Engineer: The target is the HPr domain-containing protein from Lentisphaerae bacterium RIFOXYA12_FULL_48_11.

Target sequence: MTRTNLEICSKEITQRMVCQIPGELSVENSALIAKIANNSNSRVTIESEGSTYTAHSILKLLSIDIAKGDLVIISACGEDAEETVRSIGVLLMEGVSGYLHSDSCQPSLV

Starting minibinder: SEILDRVDKIAISPVLSPMAIKIGVDNNPSASPEFKKEYSKRYDALMKAMKPMLKGILKLIEAEENQ

This is the structural model for those sequences.
Amino acid sequence: MTRTNLEICSKEITQRMVCQIPGELSVENSALIAKIANNSNSRVTIESEGSTYTAHSILKLLSIDIAKGDLVIISACGEDAEETVRSIGVLLMEGVSGYLHSDSCQPSLV
Amino acid sequence: SEILDRVDKIAISPVLSPMAIKIGVDNNPSASPEFKKEYSKRYDALMKAMKPMLKGILKLIEAEENQ
């Protein structure tokens, strides 16, 4: 049995963005990040101070030790990596308020 | 882990649902400024309590999985 064309055409695209963080991740930011990552067709990670964390887990996101002004790297690999990184990048840098007012906002997730 | 995956799936809604209500209150023109302010204080208290609760749950899961 050959794989379907959809599986073959599902090429992995890697996108990365460096984000300067205004402070600790709020529960709201972490929940939305995890929701966006889980609804995406990408594997999403956040790198902070040499450690890599899955973005698919609200609990793991809350464990990241982030100080105001820290740089983190959001990375996504998958069909929608660019859109996913853009959306999560807005959340990381501007918080929920910035996300809700952005072109990246998906109202059904809130 | 399987425990972590399951808890992660269900932990998102208890955060997002109150947040959606807060947004609705803030955008309601019939709500007085005083009501919005008092609601916001209670919302902030809820979220402030939620963070350590969720972090504690993660520690419990990690302890269980390290046995």

All structures and binding effects here are computational predictions, not measurements.

Is binding preserved in the V15→N/L16→V/K51→I mutant?

Analyst: No, it's predicted to fall sharply. Binder V15 and L16 cover target V27, A31, L32 and K35, while binder K51 forms a salt bridge with target E24 and a hydrogen bond to the L25 backbone. Isoleucine can make neither bond, but the mutant has no reliable pose to show which change matters.

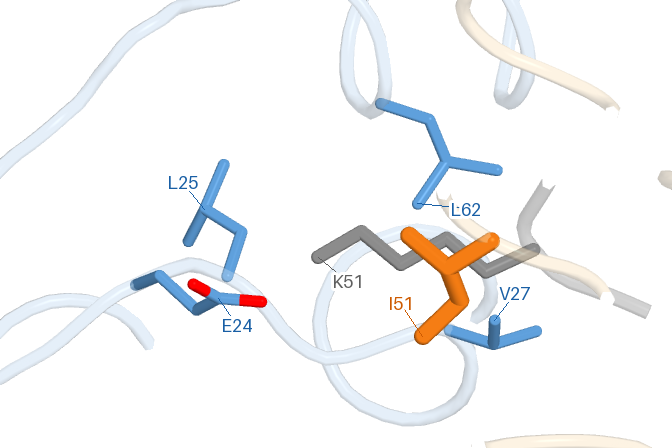
K51→I near target E24, L25, V27 and L62, with the old side chain gray, the new one orange and target residues blue. Here and below, any dashes link polar atoms that lie close in one sampled model; the text goes by what most predictions agree on, which may be fewer bonds.

Engineer: Is binding gained or reduced with A20→M/L54→W/K55→W?

Analyst: Reduced, in the prediction. Binder M20 reaches target V110, W55 meets target S63, and W54 keeps the leucine's partners, target L59 and L62. However, binder Y43 stops resting against target E28, so the added bulk may disturb the fit.

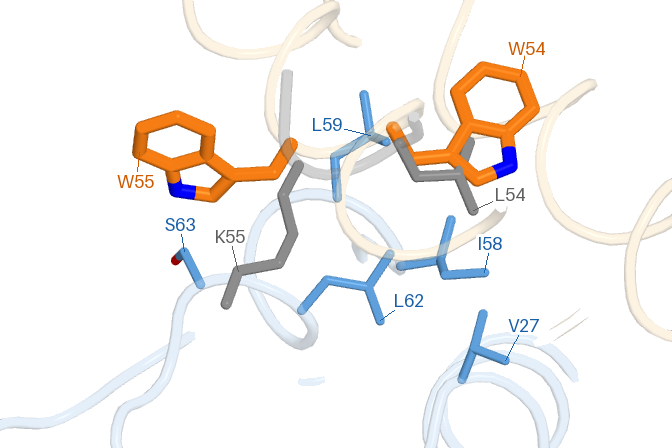
L54→W and K55→W near target L59, L62 and S63.

Engineer: Does D8→Q/I12→Y/K51→L improve binding?

Analyst: No, predicted binding is worse. Binder Y12 extends to target N38, but L51 loses the lysine's polar bonds. Q8 keeps a hydrogen bond to target S57 while giving up the aspartate's bonds to the I58 and L59 backbone. Those losses plausibly outweigh the extra surface.

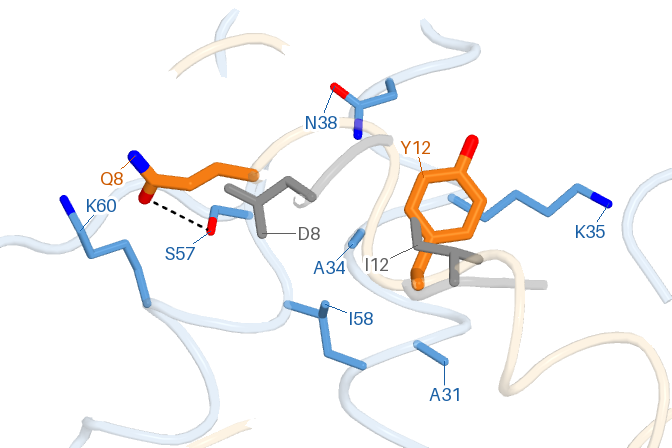
I12→Y and D8→Q near target K35, N38, S57 and I58.

Engineer: Does binding survive V7→L/D8→L/I23→L?

Analyst: No, the computed drop is large. Binder L7 only grazes target L59, and residue 23 shifts from target L100 to V110. Leucine at 8 cannot replace the aspartate's side-chain hydrogen bonds, which may leave the target's backbone at I58 and L59 without a partner.

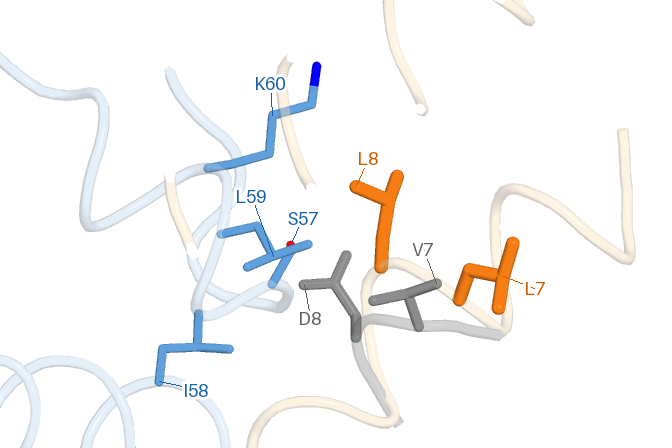
D8→L and V7→L beside target S57, I58, L59 and K60.

Engineer: Is binding gained or reduced with I12→W/Y43→F/L54→S?

Analyst: It's predicted to be greatly reduced. Binder F43 lacks the hydroxyl that bonds to target E28, and S54 offers little nonpolar surface to target L59 and L62. W12 keeps its partners, but binder V15 and L16 lose target A31, perhaps levered away by the ring.

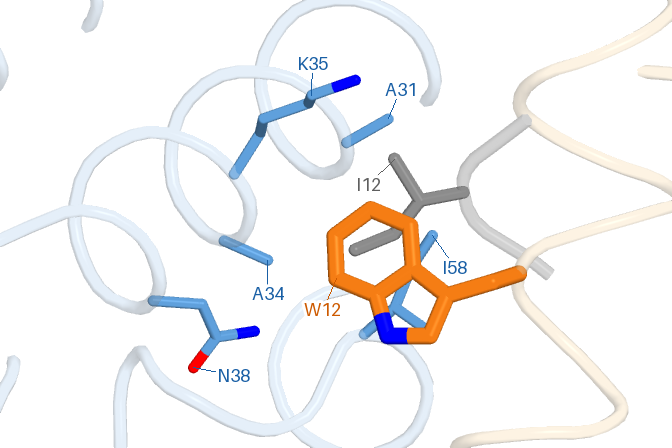
I12→W near target A31, A34, K35 and I58.

Engineer: Does K9→N/V15→T/R42→G improve binding?

Analyst: No, it's modelled as far worse. Binder T15 still touches target V27 and A31, and positions 9 and 42 have no lasting contact before or after, so the contacts don't explain it. Glycine might destabilize the binder's second helix.

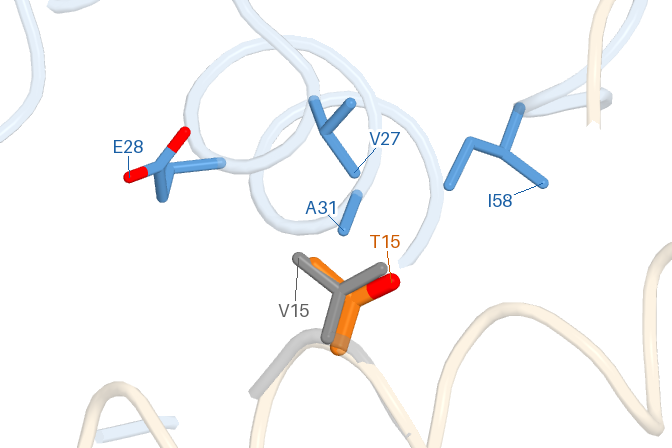
V15→T near target V27, E28, A31 and I58.

Engineer: Is binding preserved with D5→R/P18→L/Y43→H?

Analyst: Preserved and improved, by the prediction, so this becomes the current lead. Binder H43 keeps the tyrosine's hydrogen bond to target E28, though binder D44 now lies near that like charge. Positions 5 and 18 make no stable target contact. Replacing proline may steady the first helix, but the mutations can't be credited separately.

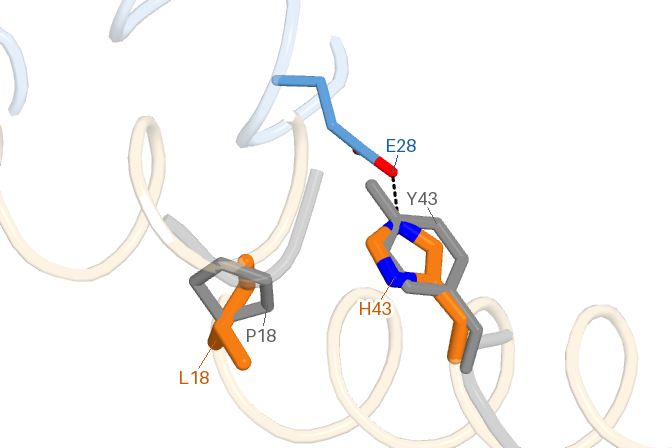
Y43→H and P18→L, with target E28.

Engineer: Is binding gained or reduced with M19→I/S30→K/E64→I?

Analyst: A gain is predicted, and these mutations join the earlier three in the current lead. Binder residue 19 trades target V96 for L32 while staying against E28. The stiffer isoleucine may suit that spot, although K30 and I64, which make no regular contact, could contribute indirectly.

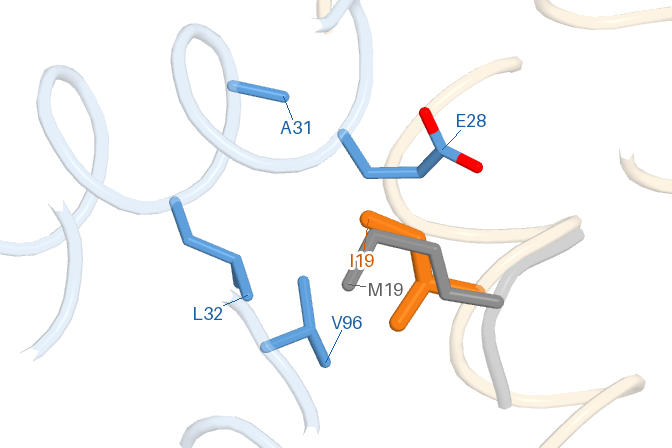
M19→I near target E28, L32 and V96.

Engineer: Does L16→I/I19→F/L58→I improve on that lead?

Analyst: No, expected binding is much worse. Binder I16 adds target L32, F19 adds target V96, L100 and V110, and I58 stays on target L59. The contacts don't account for the drop, though the ring might crowd the site or the new isoleucines sit poorly in their helices.

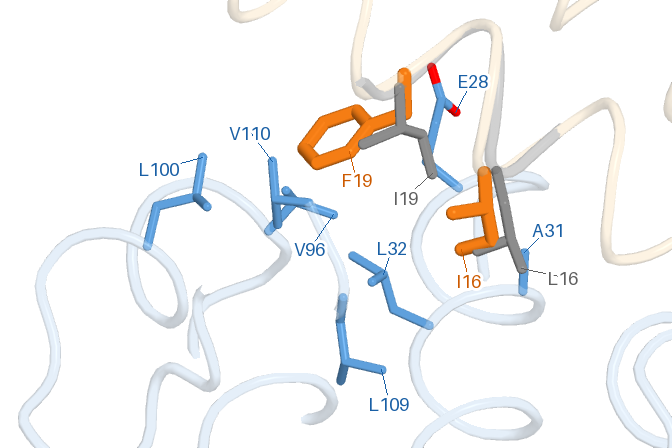
I19→F and L16→I near target A31, L32, V96, L100 and V110.

Engineer: Is binding preserved in E2→P/V15→T/F35→Y?

Analyst: Yes, predicted binding is essentially preserved, and the current lead stays. Binder positions 2 and 35 remain off the interface. Threonine, shaped like valine, still meets target V27 and A31. That hints that the earlier V15→T mutant suffered from its other mutations, although its parent differed.

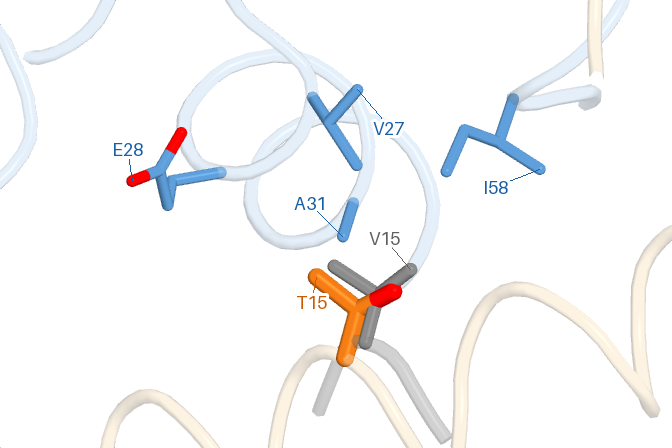
V15→T beside target V27 and A31.

Engineer: Is binding gained or reduced with E2→P/V15→T/D44→N?

Analyst: Neither; it's computed as about unchanged. Binder T15 again keeps its partners. N44 removes the negative charge near target E28 and hardly contacts it, which suggests that the repulsion costs little.

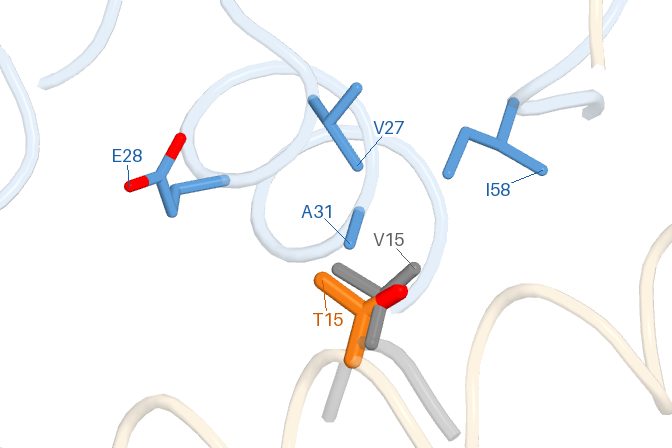
V15→T with target V27, E28 and A31.

Engineer: Does V7→S/M47→K/L58→Q improve binding?

Analyst: No, the prediction is worse. Binder K47 gains a salt bridge with target E28 but loses methionine's contact with V27. Binder Q58 adds target S63, yet puts a polar group against L59, which S7 only brushes, as valine did. These hydrophobic target residues probably prefer nonpolar cover.

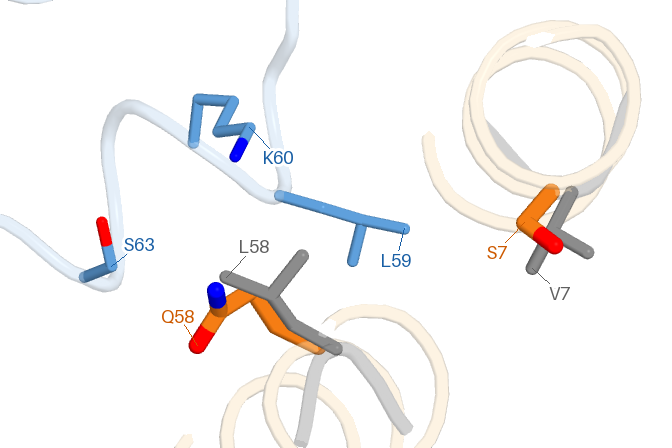
L58→Q and V7→S near target L59, K60 and S63.

Engineer: Does binding hold in N28→D/A31→Y/F35→Y?

Analyst: Yes, it's predicted to stay about level. Binder positions 28 and 31 lie in the loop and 35 in the second helix, and none engages the target before or after.

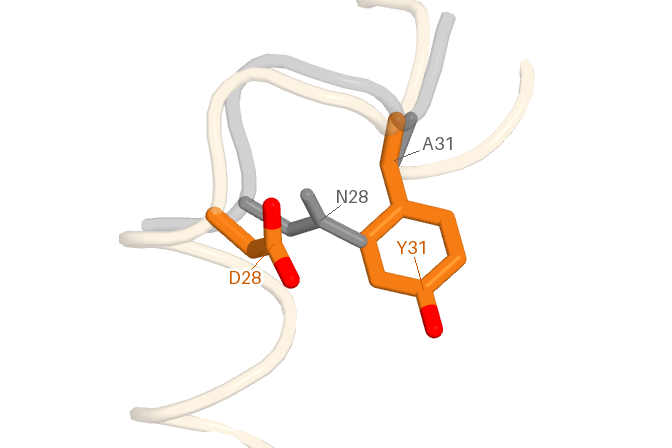
N28→D and A31→Y, with no target residue close enough to draw.

Engineer: Is binding gained or reduced with L4→I/D8→N/K51→M?

Analyst: Sharply reduced, as modelled. Binder I4 loses target L59 and only skims K60. N8 keeps the aspartate's hydrogen bonds without its charge. M51 loses the bonds to target E24 and L25, and although binder K55 takes over the salt bridge, that apparently doesn't compensate.

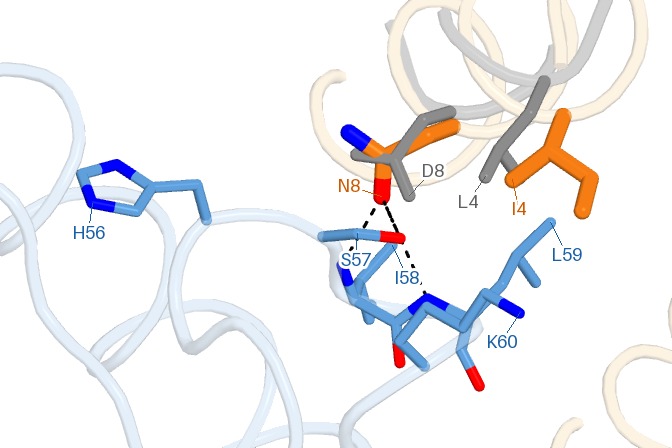
D8→N and L4→I near target S57, I58, L59 and K60.

Engineer: Does I12→F/H43→R/L54→K improve binding?

Analyst: No, it's predicted to be far worse, with no dependable pose. In the current lead, binder I12 sits against target A31 and I58, H43 bonds to target E28, and L54 nestles among target V27, L59 and L62. Burying a charge in that last patch could be costly, as could the larger side chains at 12 and 43.

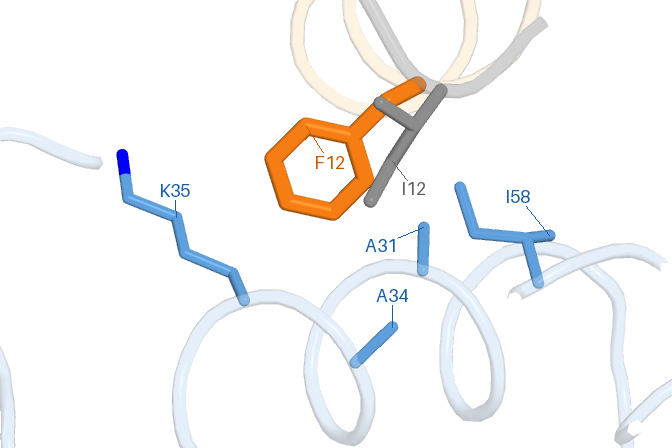
I12→F near target A31, A34, K35 and I58.

Engineer: Is binding preserved with D8→E/I23→Y/K51→Y?

Analyst: No, computed binding falls steeply. Binder E8 retains the hydrogen bonds, and Y23 stays on target L100 and V110. Binder Y51 swaps the salt bridge to target E24 for a hydrogen bond and loses the L25 backbone. That may be the cost, though binder L4 also leaves target K60.

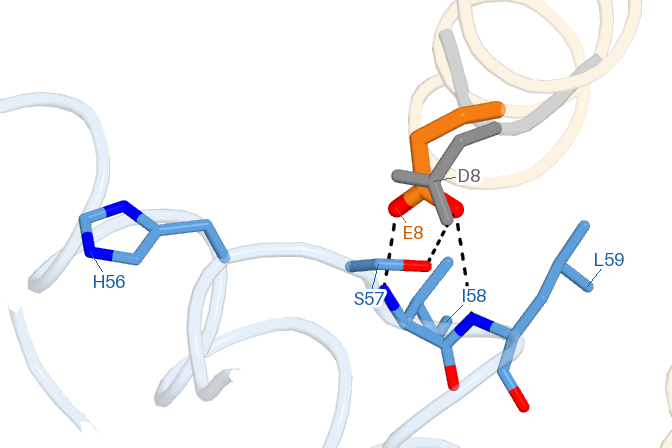
D8→E beside target S57, I58 and L59.

Engineer: Is binding gained or reduced with L4→R/D8→S/I12→T?

Analyst: A large reduction is predicted. Binder R4 loses target L59 and lies against the like-charged K60. S8 bonds to target S57 but misses the I58 and L59 backbone, while T12 loses its contact with I58. Together they probably loosen the first helix's grip.

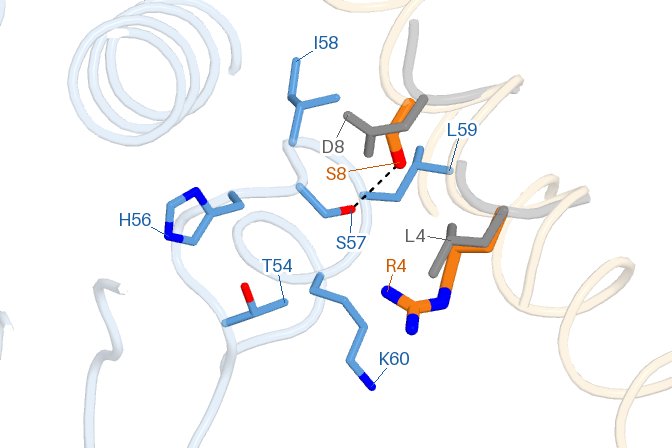
D8→S and L4→R near target S57, I58, L59 and K60.

Engineer: Does L16→G/K51→Y/L54→I improve binding?

Analyst: No, expected binding is much worse, and the pose is too uncertain to read. Glycine removes the binder side chain covering target A31 and K35, tyrosine removes the charge facing target E24, and isoleucine changes the shape presented to target V27, L59 and L62. Any could contribute.

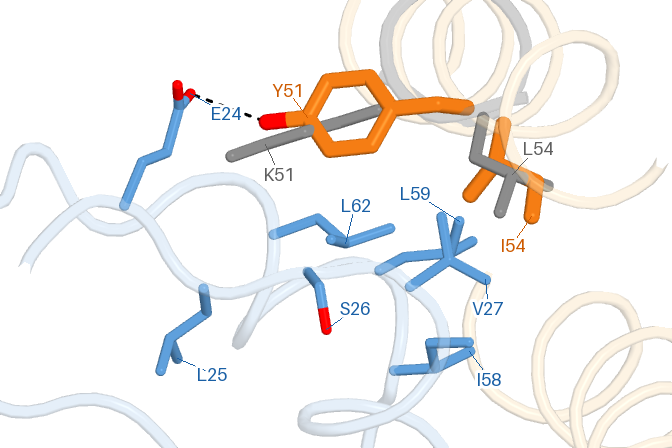
K51→Y and L54→I near target E24, V27, L59 and L62.

Engineer: Is binding preserved in L16→M/H43→Y/L54→F?

Analyst: Yes, essentially preserved in the prediction. Binder M16 adds target L32, Y43 keeps the hydrogen bond to target E28, and F54 adds target I58 to the leucine's partners. Each retains its position's chemistry, which may explain the tolerance.

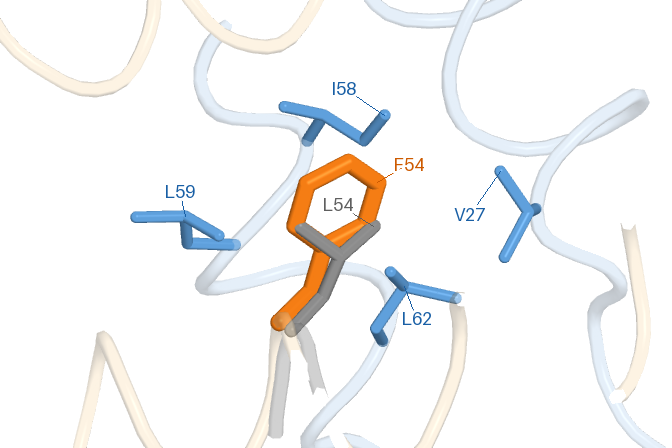
L54→F among target V27, I58, L59 and L62.

Engineer: Which design is best overall?

Analyst: The current lead, carrying D5→R/P18→L/M19→I/S30→K/Y43→H/E64→I. It is predicted to bind better than the start, and its interface is modelled with confidence.

Final sequence: SEILRRVDKIAISPVLSLIAIKIGVDNNPKASPEFKKEYSKRHDALMKAMKPMLKGILKLIEAIENQ

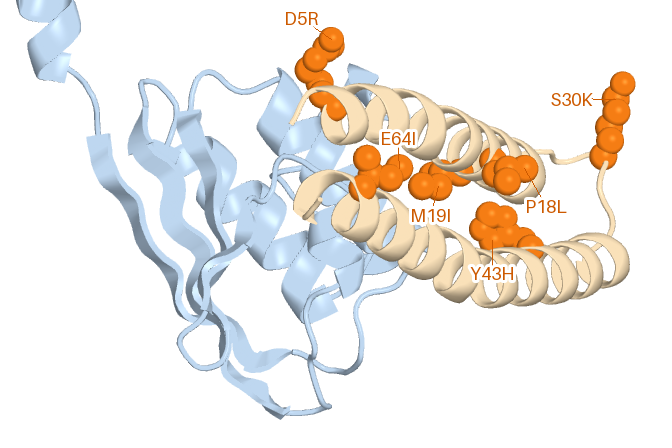
The final complex, with the target pale blue, the binder pale orange and side chains that differ from the start as orange spheres.

Engineer: What does this target want from a binder?

Analyst: The predictions favor two polar anchors around a nonpolar core. Binder D8 bonds to target S57 and the I58 and L59 backbone, while binder K51 engages target E24 and the L25 backbone. Every mutant replacing either fares worse, though always with other mutations present. At the edges, binder histidine or tyrosine at 43 bonds to target E28, and binder E62 pairs with target K60.

For the core, they favor binder leucines at 4 and 58 against target L59, methionine at 47 against V27, and leucine or phenylalanine at 54 among V27, L59 and L62. Along the binder's first helix, they favor isoleucine at 12, 19 and 23, valine or threonine at 15, and leucine or methionine at 16, covering target A31, L32, I58 and L100.

They argue against replacing the anchors, putting aromatic rings at binder 12, placing polar side chains at binder 54 or 58, and introducing glycine into the helices. Extra contacts alone don't reliably improve predicted binding.